# Shaping a minibinder against a TFIIB-type domain-containing protein

How does a helical binder grip a surface that mixes oily side chains, charges and the exposed backbone of loops? Polar groups it covers lose their water and need new partners. That is the problem at this site on a TFIIB-type domain-containing protein from Bacillales.

Target sequence: MEVRLYDSKLSMNNKCEEMELVKVLAAIEMYRDLDFGGFIIVDGKSYRHCMYNREKEILGVEPVELNEEGEEIDYSSDFTCPYCGAVNHDAWELSDEGETQCGSCSSEIEYERVITIEYNIKPKKCAPVTEC

Starting minibinder, 93 residues: SKRKELDMTINFLQNVLVAVMHSMEKDDPGRKEELKKKIQEMMEASAEVEKFEYGKKAFKILRDFIDGKITSENDLALKLKKLLKETQDAPDN

Folding the sequences together gives this model.
């Protein structure tokens, strides 16, 4: 199986064999289920799969920053996947708390909406001051 | 053949999904409208896919996004991933 850097024009025009070669891996059974957006680590670098061509045995990938352990993210202004860093720009449509999946990597995410209170404070009148 | 129809549909779905993921990585106010235009172009370039069983389902989901019935890019991606899996698992006889 060849691992190549995804290029949308080449992939759409059935020319995925022209994509830049990353690595040749040992043959994998061509019917093995390779989930879209899943991760592969090649020579210590993390990639996500973008396409698999069964006939040509080519896996098209893109580099990605992967945190396999994830992390707790508190008080974030953005809804960010703790595993792949993708942002859900439509998180305002979600319930106030629950579980969802990352649209990019499909990882399961628990969340809760946090509401903070802020004040705009303006001076008005200083208390009497006595000089001695 | 059925296998060829499935393979063409799978290739289309994968390329569209990458476009959706790339849009979600942007942080500008025009990104959804740019994505809708890109999806329209991809649908036009692959119009034959709509004739196939799973291609019809893909095109319906994409039209629902273009028409605003699906508003979330994250939700669009998850729906397309589900259909992609179903297409990959479909019998080819």
């Amino acid at each position: 199986m060849e691992v190549r850097l995804y290029d949308s024009k080449l992939s759409m025009n059935n020319k995925c064999e022209e994509m830049e070669l990353v690595k040749v891996l040992a043959a994998i059974e061509m019917y093995r289920d390779l989930d879209f957006g899943g991760f592969i680590i090649v020579d210590g670098k993390s990639y996500r799969h973008c396409m698999y061509n069964r006939e040509k045995e080519i896996l098209g990938v893109e580099p990605v920053e992967l945190n396999e352990e994830g992390e707790e993210i508190d008080y974030s202004s953005d809804f960010t996947c703790p595993y792949c860093g993708a942002v859900n720009h439509d998180a305002w449509e979600l319930s106030d708390e629950g579980e969802t999946q990352c649209g990019s990597c499909s990882s399961e995410i628990e969340y809760e909406r946090v509401i903070t209170i802020e004040y705009n404070i303006k001076p008005k009148k200083c208390a009497p001051v006595t000089e001695c | 053949s059925k296998r060829k129809e499935l393979d063409m549909t799978i290739n289309f779905l994968q390329n569209v999904l990458v476009a959706v993921m790339h849009s979600m990585e942007k942080d500008d106010p025009g990104r959804k409208e740019e994505l809708k235009k890109k999806i329209q172009e991809m649908m036009e370039a692959s119009a034959e896919v709509e004739k196939f069983e799973y291609g019809k389902k893909a095109f319906k989901i994409l039209r629902d996004f273009i028409d605003g019935k699906i508003t979330s890019e994250n939700d669009l991606a998850l729906k397309l991933k589900k259909l992609l899996k179903e297409t990959q698992d479909a019998p080819d006889n």

The structures and the changes in binding described here are all computed predictions rather than measurements. Each mutant is made from the parent sequence, the best design so far, and replaces it only if predicted binding improves. Residues belong to the binder unless marked as the target's.

## 1. What does R3K+K81E do?

Predicted binding is reduced. Position 3 has no lasting contact either way. On helix 4, E81 still touches target F36 and hydrogen-bonds to target S106, but loses lysine's bonds to the backbone of target G103 and S104. A carboxylate cannot donate to backbone carbonyls, which may explain the loss, though neither swap is tested alone.

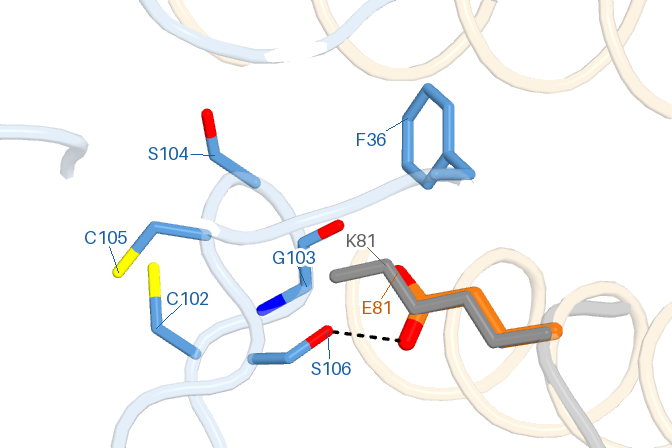
K81E near target F36, G103, S104 and S106, with the old side chain gray, the new one orange and target residues blue. These views use one predicted model apiece and draw its polar contacts as dashes; a bond that most other predictions lack is treated as absent in the text.

## 2. How does L17R fare?

This swap is predicted to boost binding and enters the parent sequence. On helix 1, leucine rests against target F36, whereas arginine hydrogen-bonds to the backbone of target S104. V18 and M21 also leave target F36, while Q88 meets it. A donor that reaches the backbone seems more useful here than an oily contact.

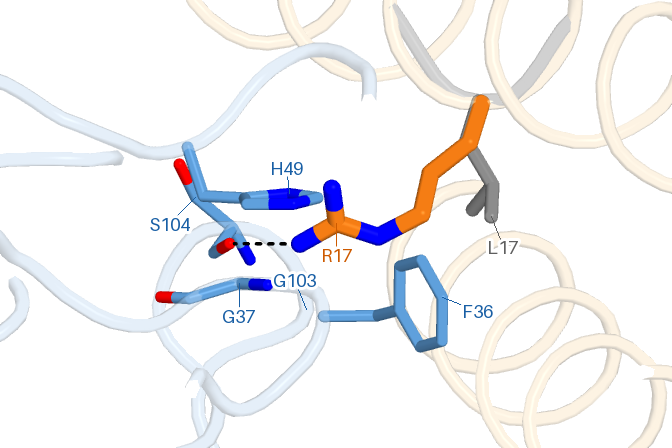
L17R with target F36, H49 and S104.

## 3. What follows from V18I+E73D?

The pair is predicted to diminish binding. Position 18 still sits against target Y6 and C50. Position 73 keeps its backbone hydrogen bond to target D90, along with a negative charge close to that acid. These contacts do not explain the decline.

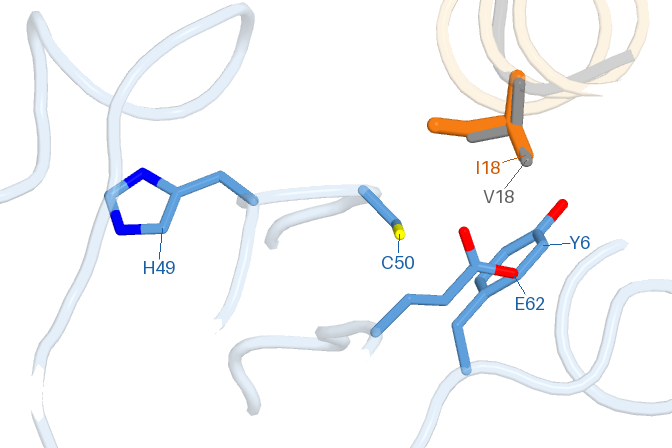
V18I beside target Y6 and C50.

## 4. Does D92T matter?

Predicted binding is unchanged. Neither residue at this loop position near the binder's end steadily touches the target, so removing the charge probably has little bearing on the interface.

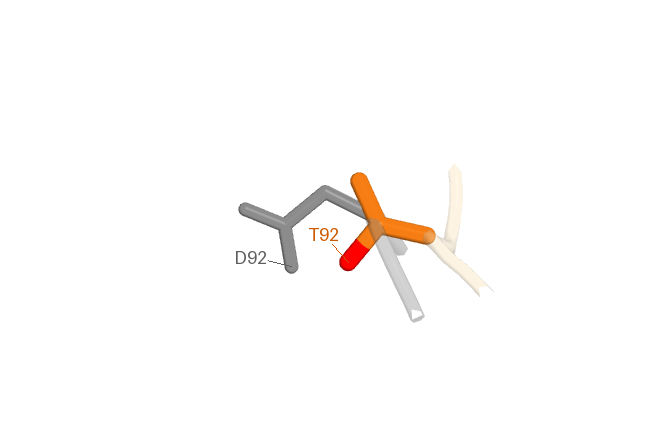
D92T, with no target residue near enough to draw.

## 5. What about R17H+K81R?

The mutant leaves predicted binding about level. Histidine bonds to the backbone of target G103 instead of S104, perhaps filling arginine's role. R81 stays against target F36 and S106 but lacks the salt bridge that K81 now makes with target D35. Q14 and Q88 both lose touch with target F36.

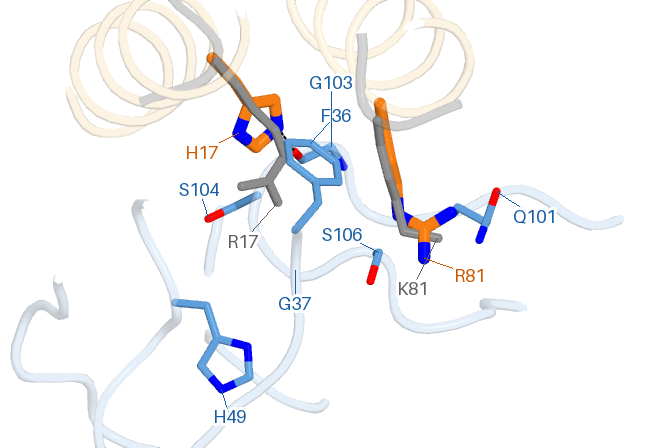
R17H+K81R among target F36, G103, S104 and S106.

## 6. What is the effect of M24S+A45E?

Predicted binding holds steady. Position 24 on helix 1 bonds to target H89 through its backbone, which serine can equally supply. On helix 2, E45 only grazes target M12, where alanine has no regular contact.

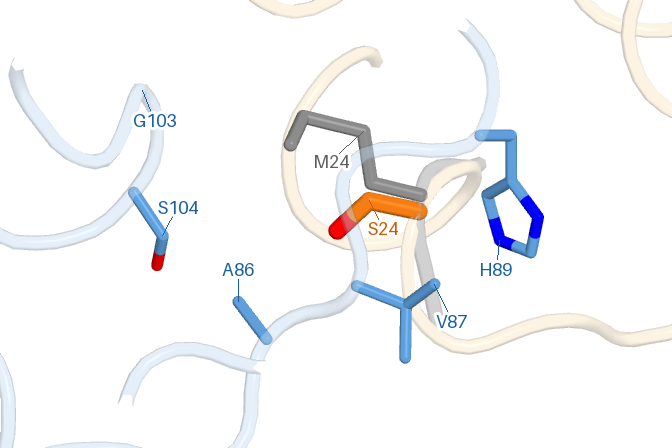
M24S near target A86, V87 and H89.

## 7. What happens with N11L?

There is no appreciable change in predicted binding. Asparagine on helix 1 hydrogen-bonds to the backbone of target S11, while leucine merely brushes target S11 and M12. That bond appears dispensable in this setting.

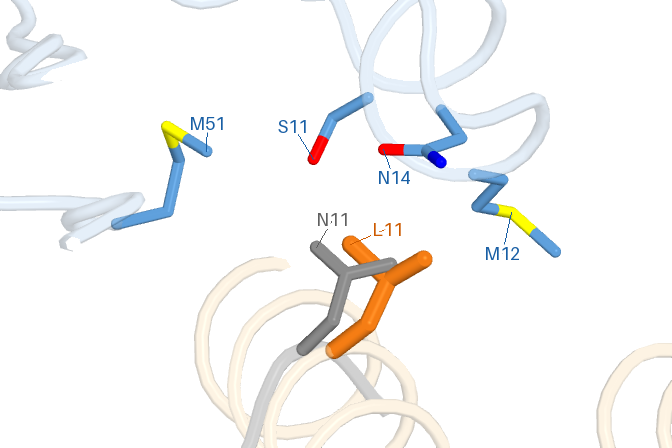
N11L beside target S11 and M12.

## 8. How does D89E compare?

Binding is predicted to stay much the same. The swap lengthens an acid on helix 4, and neither version settles against the target.

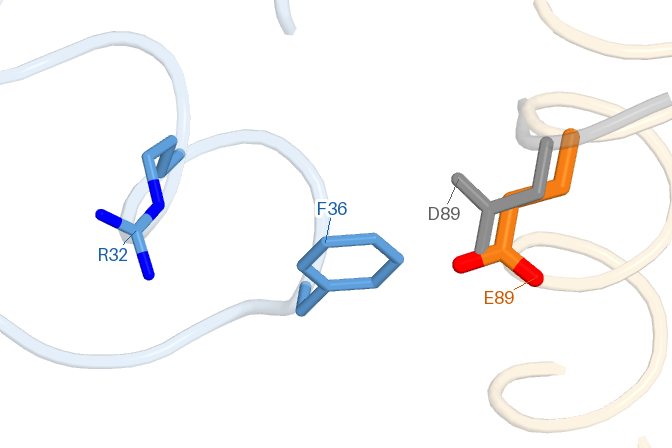
D89E with target R32 and F36.

## 9. What comes of M21E+K26S?

Predicted binding is reduced, even though E21 on helix 1 turns methionine's contact with target R48 into a salt bridge. Loop position 26 keeps its backbone bond to target H89, while R17 shifts from the backbone of target S104 to that of target H49 and C50. Stripping water from the glutamate may cost more than the bridge repays, but K26S could also contribute.

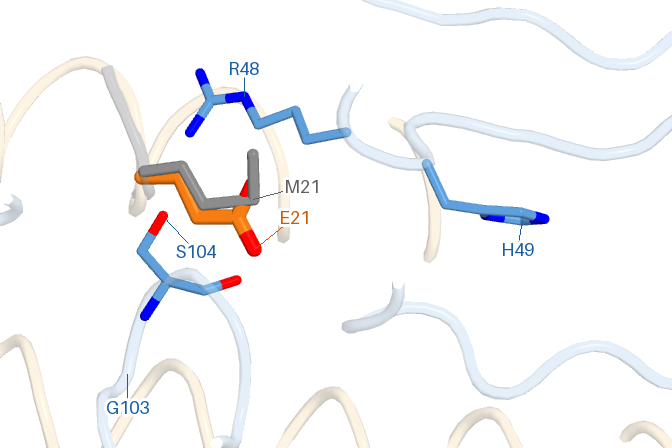
M21E near target R48 and S104.

## 10. What does E25Y+R31L change?

Predicted binding is improved, and both swaps join the parent sequence. Glutamate's salt bridge with target R48 gives way to a tyrosine lying across target R48, C84, G85 and A86, with hydrogen bonds to target R48, S104 and the C84 backbone. Neighboring M24 trades its backbone bond with target H89 for one with target V87. On helix 2, L31 touches target H89 as arginine does. The ring's broad contact is a plausible cause, though this mutant does not isolate it.

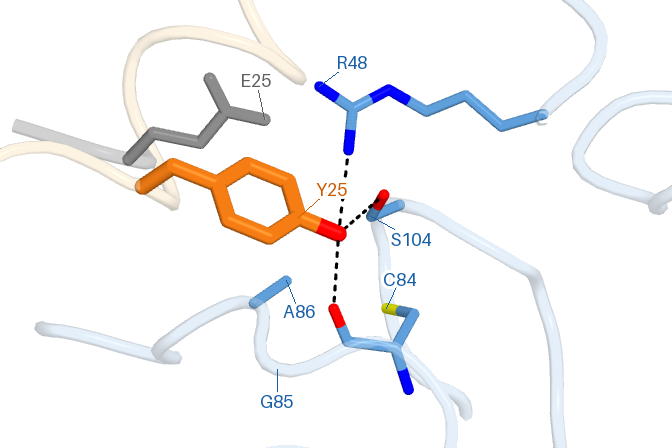
E25Y with target R48, C84, G85, A86 and S104.

## 11. Does A77L make a difference?

It leaves predicted binding unchanged. Alanine and leucine on helix 4 both lean on target G103, and the extra bulk finds no new partner.

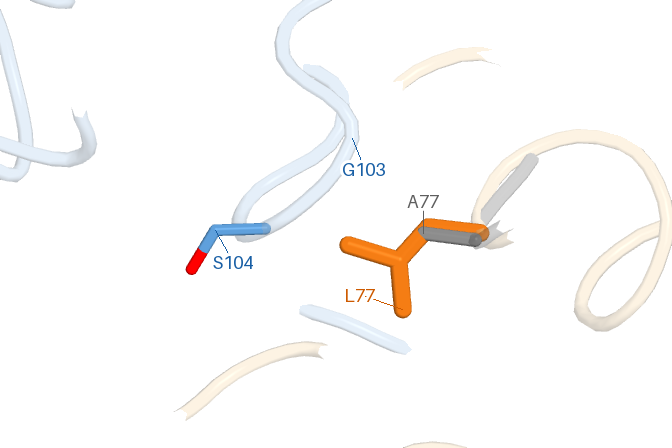
A77L beside target G103 and S104.

## 12. Where does R17L lead?

Restoring leucine is predicted to diminish binding. L17, V18 and M21 regain contact with target F36, but arginine's bonds to the backbone of target H49 and S104 disappear. This mirrors mutant 2 and supports a preference for hydrogen bonding here.

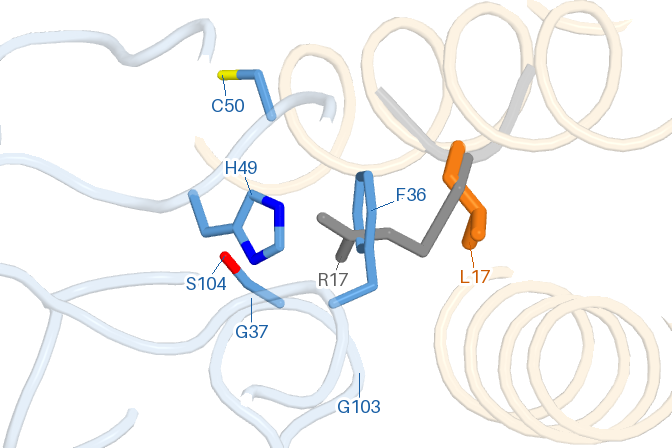
R17L among target F36, H49 and S104.

## 13. How does N74M+L84V behave?

Predicted binding is reduced, and the binder shifts on the target. N74 touches target N88 and bonds to the backbone of target Q101 and G103, whereas methionine lies against target D90, E93 and L94. The shorter V84 loses leucine's contact with target F36. Either helix 4 swap could be responsible.

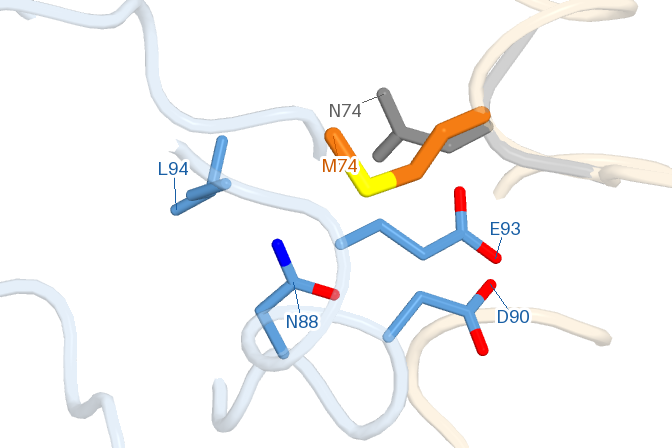
N74M near target N88, D90, E93 and L94, with the old binder overlaid on the new pose.

## 14. What does M24P do?

Predicted binding is sharply reduced. Proline loses methionine's contacts with target A86 and G103 and its backbone bond to target V87, and Y25 lets go of target R48. Since serine is tolerated in mutant 6, the likely trouble is proline's backbone, which has no amide hydrogen and may distort the end of helix 1.

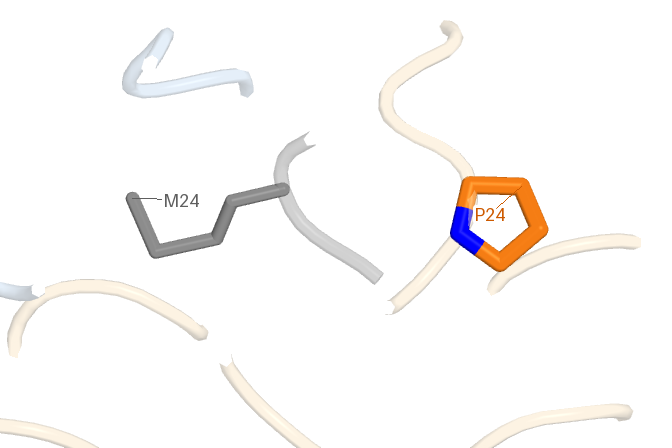
M24P, with the old binder overlaid on the new pose and no target residue near enough to draw.

## 15. What results from Y25K+N74T?

Predicted binding is essentially unchanged. Tyrosine's network is replaced by a bond from the K25 backbone to target H89. T74 gives up asparagine's bonds to the target backbone but hydrogen-bonds to target N88 and touches target G103. Both swaps may be tolerated, or one may offset the other.

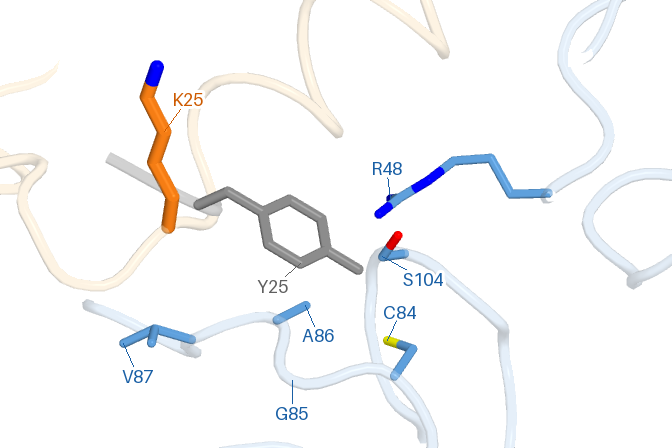
Y25K with target R48, C84, G85 and A86.

## 16. And M21I+L31R?

The pair is predicted to boost binding and is carried forward. Isoleucine meets target R48 and S104 as methionine does, and the restored R31 stays against target H89. M24 regains its backbone bond to target H89 and Y25 adds one to the backbone of target A86, while some other hydrogen bonds lapse. The less flexible isoleucine may seat this region better, but the credit cannot be divided.

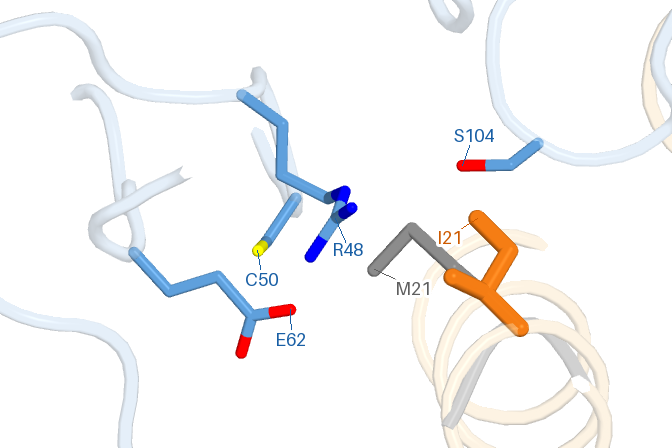
M21I near target R48, C50 and S104.

## 17. How does N11L+A77L turn out?

Predicted binding is reduced, although each swap alone is neutral in an earlier parent sequence. Position 11 only skims the target before and after, and position 77 remains on target G103. Elsewhere, M24 leaves target G103, Y25 no longer lies against target R48, and E73 loses its bond to target D90. Despite a new salt bridge from D7 to target R54, the leucines may together disturb the fit.

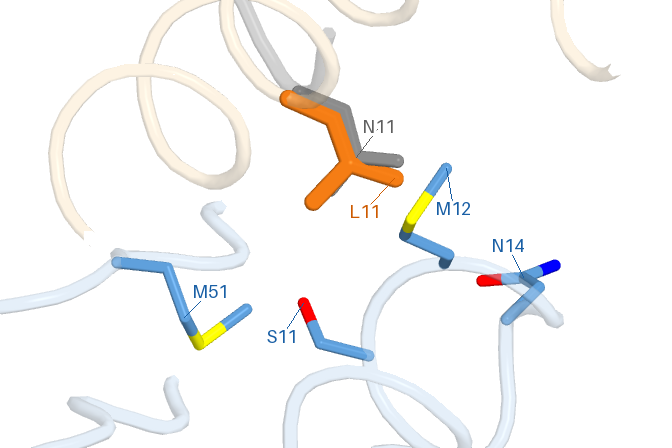
N11L beside target S11, M12 and M51.

## What does this target want from a binder?

The best design is mutant 16, which differs from the start by L17R+M21I+E25Y and has greatly improved predicted binding.

Final sequence: SKRKELDMTINFLQNVRVAVIHSMYKDDPGRKEELKKKIQEMMEASAEVEKFEYGKKAFKILRDFIDGKITSENDLALKLKKLLKETQDAPDN

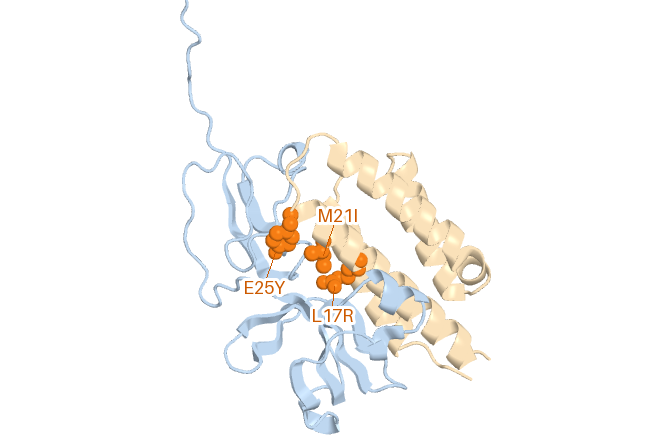
The final complex, with the target pale blue, the binder pale orange and the side chains from L17R+M21I+E25Y as orange spheres.

Helices 1 and 4 carry most of the interface. On helix 1, the predictions favor a hydrogen-bond donor at 17 that reaches the target backbone, and a flexible choice of side chain at 24, provided its backbone can still bond. Paired swaps point to a nonpolar residue at 21 and tyrosine at 25, both against target R48, although K25 is tolerated alongside T74. Q14, N15 and H22 supply further hydrogen bonds but are untested.

On helix 4, again judging from paired swaps, the predictions favor a small polar residue at 74, a positive charge at 81 and leucine at 84 against target F36. They argue most strongly against proline at 24, and also against leucine at 17, V18I+E73D, N11L+A77L and, more tentatively, acids at 21 or 81.